Substitutions in a nanobody designed against toxin HicA

Target, toxin HicA from Micromonospora: MDQEERLQEWYRRQYHFFVSSIDRLVEAMRRHQQNVAYNDLYGVCEHYFGKPRQAASSHAVFKMPWAGDPRVNIQNDKGKAKAYQVRQVLKAIDKKEAM

Starting nanobody, numbered sequentially along the chain: QVQLQESGGGLVQAGGSLRLSCAASGRISILNIVGWYRQAPGKEREFVALIVFSWSTDYADSVKGRFTISRDNAKNTVYLQMNSLKPEDTAVYYCAAFRVSILGGRGGLRVEDDYWGQGTQVTVSS

All structures and binding outcomes described here were predicted in silico rather than measured.

1. The first variant combined R27L, D58E and Y59M. In the starting nanobody, CDR2 residue D58 formed a salt bridge with target R13 and lay against target F17, while R27 and Y59 only grazed the target. The variant showed reduced predicted binding and was set aside. No reliable pose emerged, and the three effects could not be separated.

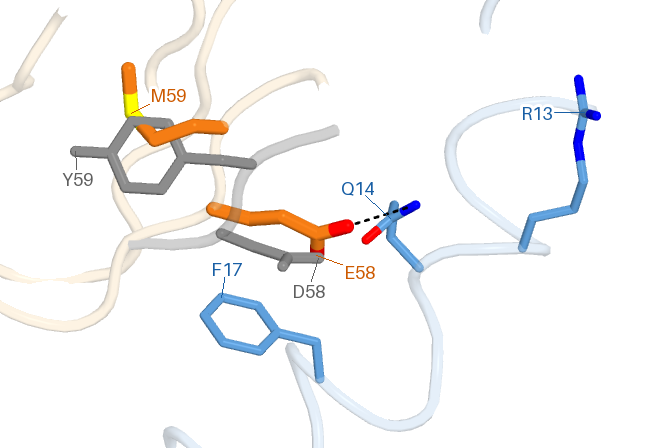
D58E and Y59M near target R13, Q14 and F17, with old side chains in gray, new ones in orange and target residues in blue. Throughout, dashed lines are the polar contacts of just the one model drawn; the text counts only contacts that most of the models share.

2. D58E was next made alone, lengthening the side chain that paired with target R13. Its predicted effect was to reduce binding, and it was not kept. The pose was again uncertain. Since the charge was conserved, the site may require the shorter reach of aspartate.

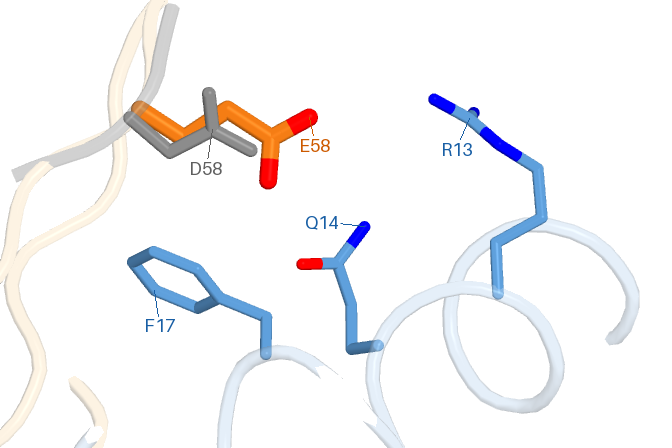
D58E near target R13, Q14 and F17.

3. I102P replaced a CDR3 isoleucine resting on target Y15. Against the running best, the variant was predicted to bind far more tightly, and it was carried forward. Proline kept that contact and binder V100 gained one with target Y11, although binder I30 and F53 lost some packing. These changes hardly explained the gain; proline may have stiffened the loop in a favorable shape.

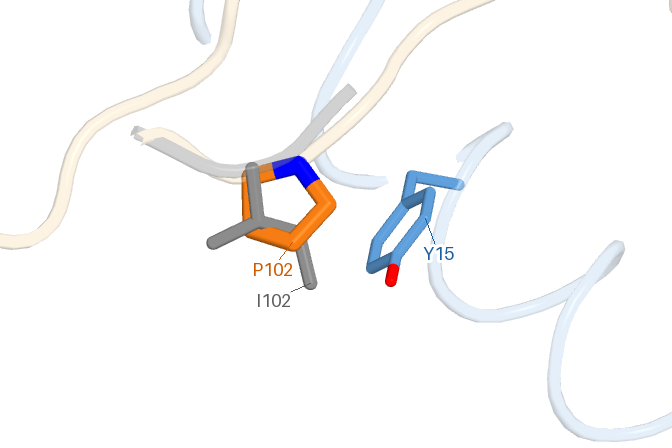
I102P beside target Y15.

4. V100F enlarged a CDR3 residue that touched target Y11 and Y15. The expected effect on affinity was beneficial, and the variant became the running best. Phenylalanine lay against target Q14, Y15 and F18, probably covering more of this aromatic helix face than valine could. Binder N32 gained a hydrogen bond to the backbone of target N39, while binder P102 left target Y15.

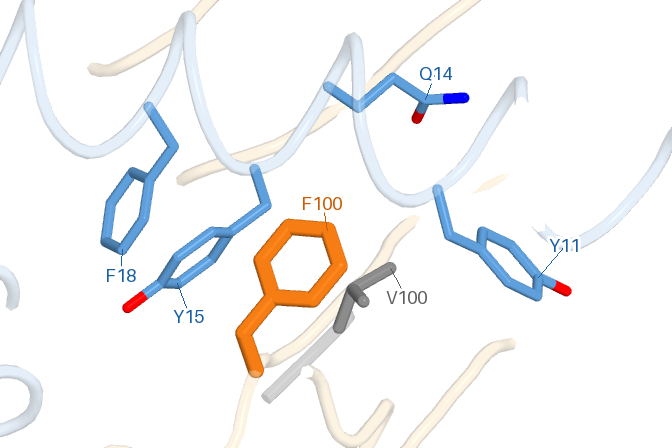
V100F among target Y11, Q14, Y15 and F18.

5. D114M replaced a CDR3 aspartate hydrogen-bonded to target Y11. The variant showed reduced computed binding and was dropped. Methionine still touched the tyrosine, but nonpolar contact apparently did not compensate for the hydrogen bond.

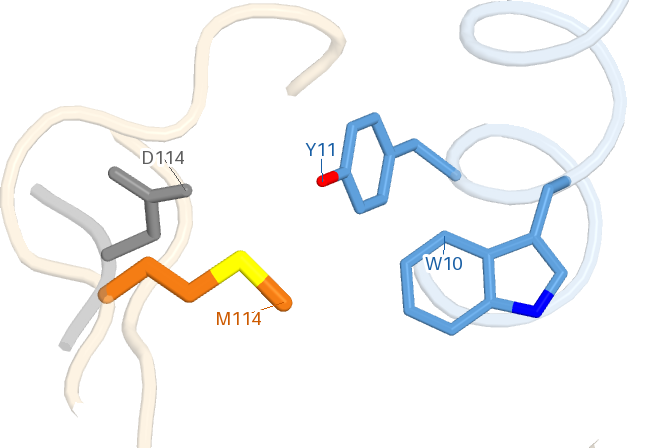
D114M near target W10 and Y11.

6. I30M, P102N and V111Y were made together. Binder I30 lay against target Y38, N39 and Y42, binder P102 skirted target E46, H47 and G50, and binder V111 touched target Y11. The combination lowered predicted binding and was not kept. Y111 retained its partner, whereas M30 and N102 made no stable contact. Lost CDR1 packing or a looser CDR3 could each have contributed.

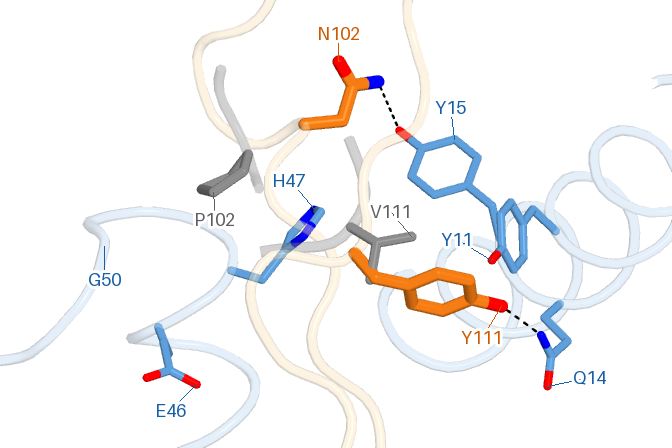
P102N and V111Y with target Y11, Q14, Y15, E46, H47 and G50.

7. R99D reversed the charge of a CDR3 residue that formed a salt bridge with target E46 but lay near the positive target K51. Relative to the running best, the variant was predicted to bind more weakly, and it was discarded. Aspartate paired with target K51, but the E46 bridge disappeared, as did the bridge from binder D113 to K51. Relieving the repulsion apparently cost more than it returned.

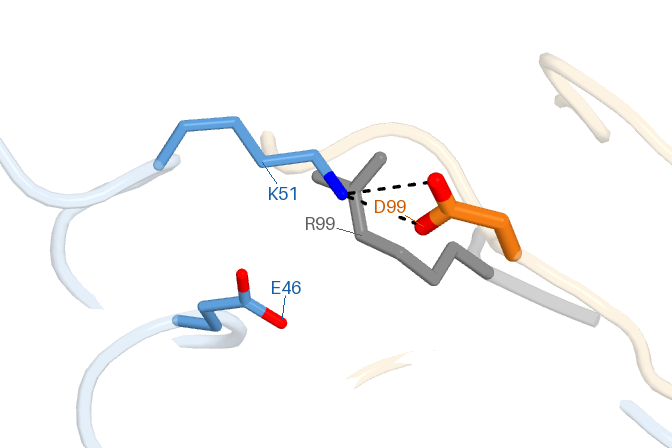
R99D near target E46 and K51.

8. F100P removed the CDR3 ring that covered target Q14, Y15 and F18. The modelled effect on affinity was detrimental, so phenylalanine stayed. Proline reached only target F18, suggesting that this position needed a large side chain to span the helix surface.

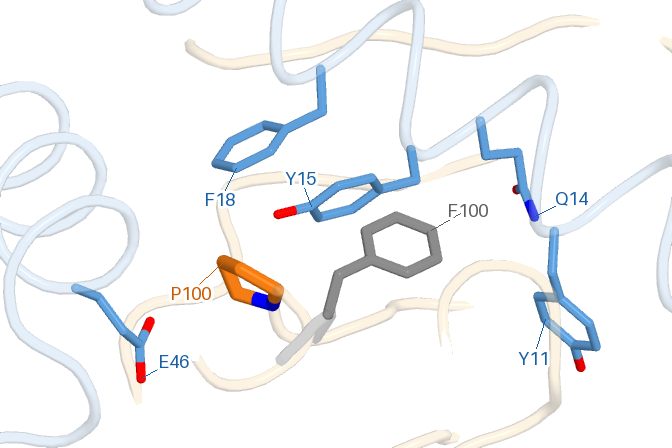
F100P with target Y11, Q14, Y15, F18 and E46.

9. S56I replaced a CDR2 serine that touched target F17 and hydrogen-bonded to target S21 and R24. The variant showed greatly reduced predicted binding and was rejected. Isoleucine contacted all three residues but formed neither hydrogen bond, probably leaving polar target groups covered and unpaired.

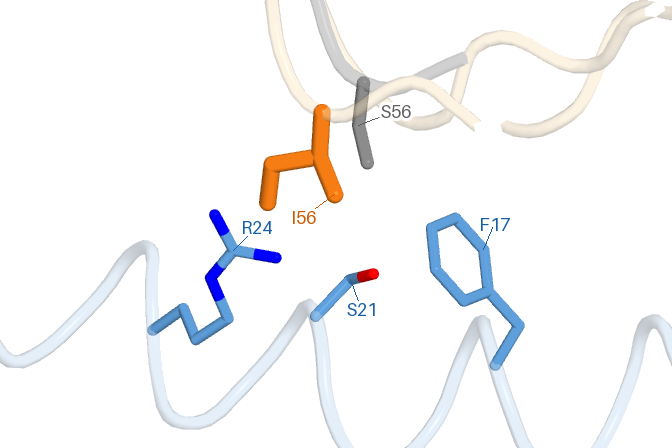
S56I beside target F17, S21 and R24.

10. L109V shortened a CDR3 side chain lying across target Y11, R12 and Y15. It left predicted binding about as it was, and the running best stood. Valine kept these contacts and added a backbone hydrogen bond with target Q8, so the site appeared to tolerate a smaller hydrophobic residue.

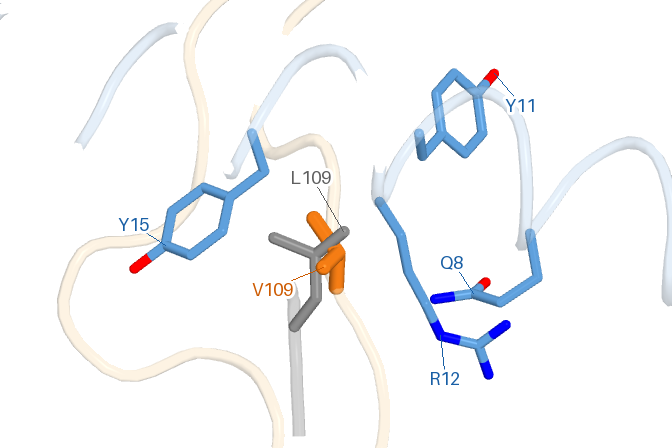
L109V with target Q8, Y11, R12 and Y15.

11. I30V trimmed the CDR1 residue in contact with target Y38, N39 and Y42. Compared with the running best, predicted binding was probably weaker, and the variant was not kept. Valine reached only target Y42, and binder W55, R99 and F100 also lost some packing, consistent with a looser fit.

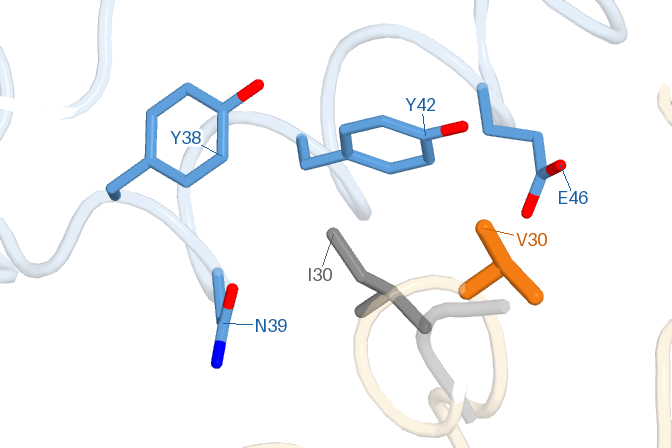
I30V near target Y38, N39, Y42 and E46.

12. N32S, V52A and F98I altered all three CDRs. Binder N32 had bonded to the backbone of target N39, binder V52 sat against target F17, F18 and S21, and binder F98 touched target Y11 and Q14. The expected effect on affinity was strongly detrimental, and none was retained. S32 met target F18 instead, A52 scarcely reached the helix, and I98 kept only target Y11. Thinner packing was a plausible cause, but no substitution was isolated.

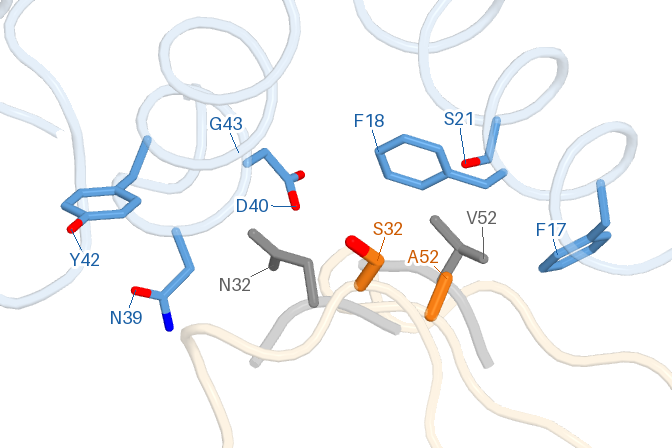
V52A and N32S with target residues including F17, F18, S21 and N39.

13. I30V was combined with F53V and Y59W. In CDR2, F53 nestled among target S21, I22, L25, D40 and G43. Binder Y59 grazed target R13, and binder I30 touched target Y38, N39 and Y42. The variant showed much weaker predicted binding and was discarded. It gave no reliable pose, whereas I30V alone had, so losing the F53 ring or adding tryptophan may have contributed.

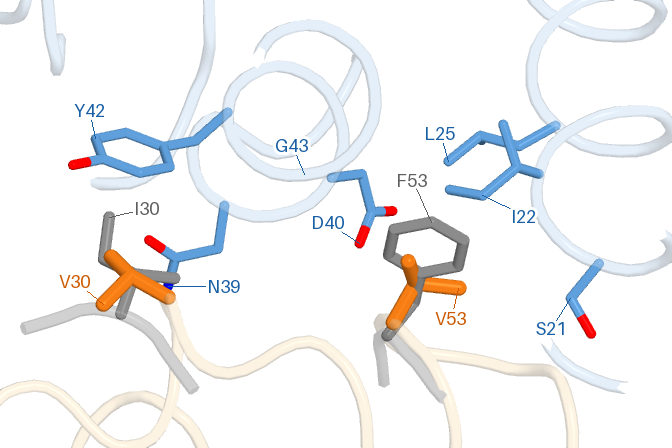
F53V and I30V with target S21, I22, L25, N39, D40, Y42 and G43.

14. I30R introduced a charge where isoleucine met target Y38, N39 and Y42. The substitution reduced computed binding and was not kept. Arginine touched target Y42 and hydrogen-bonded to the backbone of target A56. Like methionine and valine, it lost the other two contacts, suggesting that isoleucine fitted this patch more closely.

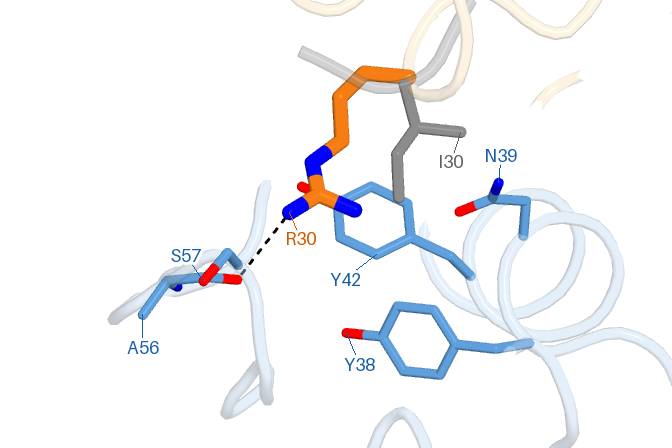
I30R near target Y38, N39, Y42, A56 and S57.

15. D113W replaced a CDR3 aspartate that formed a salt bridge with target K51. Against the running best, the variant was modelled as the weaker binder, and it was dropped. Tryptophan found no lasting partner, and binder F100 lost contact with target F18. Either the missing charge or a loop disturbed by the bulky ring could have been responsible.

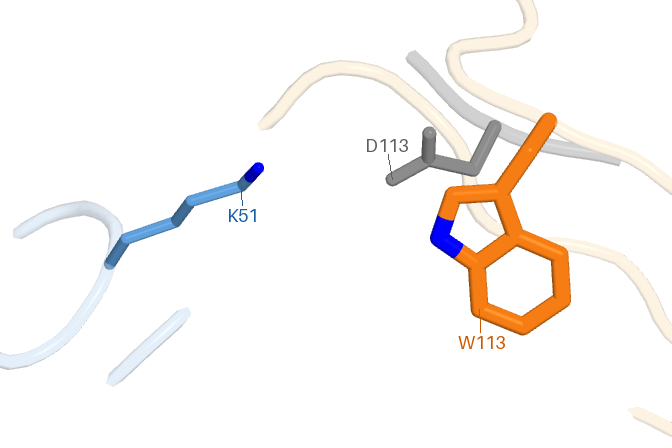
D113W near target K51.

16. S56R placed a long, positive side chain where serine hydrogen-bonded to target S21 and R24. The predicted effect on affinity was strongly detrimental, so serine stayed. Arginine bonded to target S20 and S21 but brought its charge close to target R24. Together with S56I, this suggested a site suited to a small polar residue.

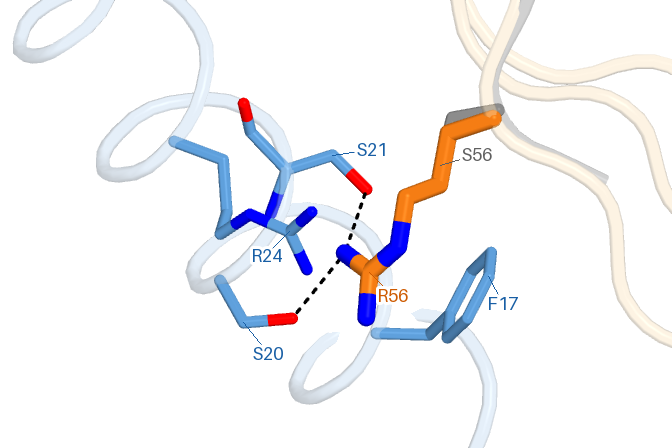
S56R with target F17, S20, S21 and R24.

17. N32Y replaced the CDR1 asparagine bonded to the backbone of target N39. The variant showed reduced predicted binding and was set aside. Tyrosine made no persistent contact, perhaps because its ring could not fit where the small amide had.

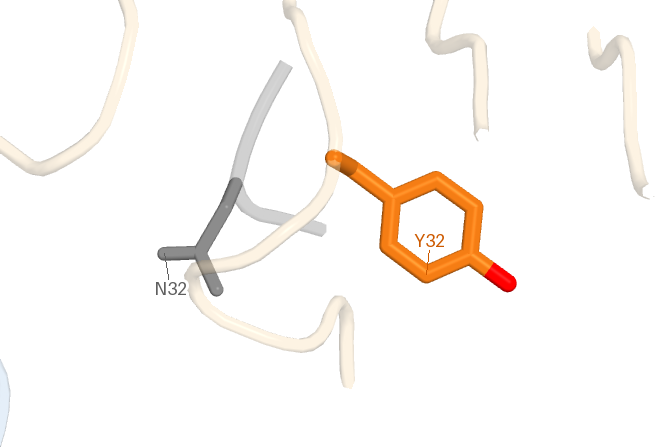
N32Y, with the old binder laid onto the new pose and no target residue close enough to be drawn.

18. F98V, L109F and D113E were combined in CDR3. Binder F98 had touched target Y11 and Q14, binder L109 lay across target Y11, R12 and Y15, and binder D113 paired with target K51. Together they improved predicted binding, and all were carried forward. V98 kept only target Y11, F109 retained leucine's partners, and E113 had no stable contact. Binder F100 shifted from target F18 to Y11. Closer aromatic packing around the target tyrosines may have outweighed the lost salt bridge, but no single substitution could be credited.

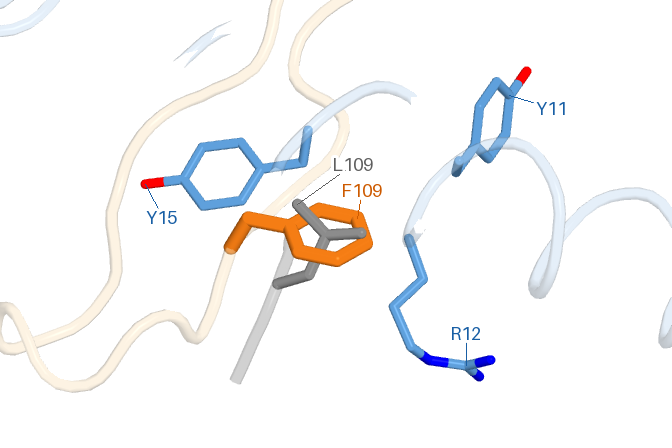
L109F beside target Y11, R12 and Y15.

The best design overall carried F98V, V100F, I102P, L109F and D113E. It was predicted to bind far better than the starting nanobody, with a confidently modelled interface.

Final sequence: QVQLQESGGGLVQAGGSLRLSCAASGRISILNIVGWYRQAPGKEREFVALIVFSWSTDYADSVKGRFTISRDNAKNTVYLQMNSLKPEDTAVYYCAAVRFSPLGGRGGFRVEEDYWGQGTQVTVSS

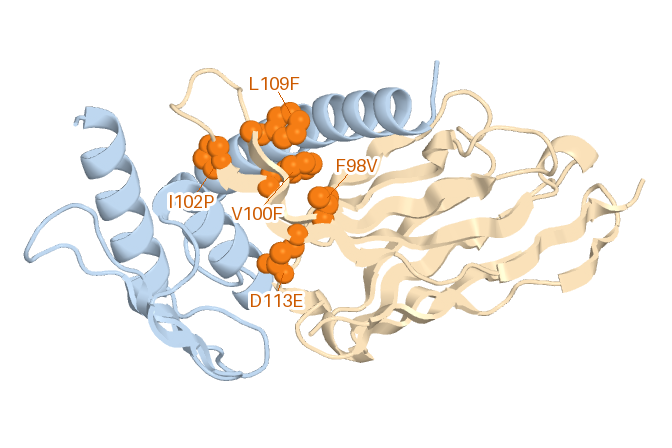
The whole final complex, with the target in pale blue, the binder in pale orange and side chains that differ from the start as orange spheres.

The predictions favored a binder that covered the target's aromatic helix face with hydrophobic side chains, flanked by closely fitted polar contacts. In CDR3, this meant proline at 102, a large aromatic residue at 100 against target Y11, Q14 and Y15, and a hydrophobic residue at 109. Arginine at 99 and aspartate at 114 suited target E46 and Y11, respectively. In CDR2, the predictions favored serine at 56 for target S21 and R24, and aspartate at 58 for target R13. Binder V52 and F53 supplied hydrophobic packing, although they were varied only in combinations. CDR1 fared best with isoleucine at 30 and asparagine at 32. Binder W55 and the framework contacts around target W10 were never varied.

The predictions argued against bulk at binder positions 32 and 56, a longer acid at 58, charge reversal at 99, proline at 100, tryptophan at 113, and exchanging hydrogen bonds for nonpolar contact at 56 or 114.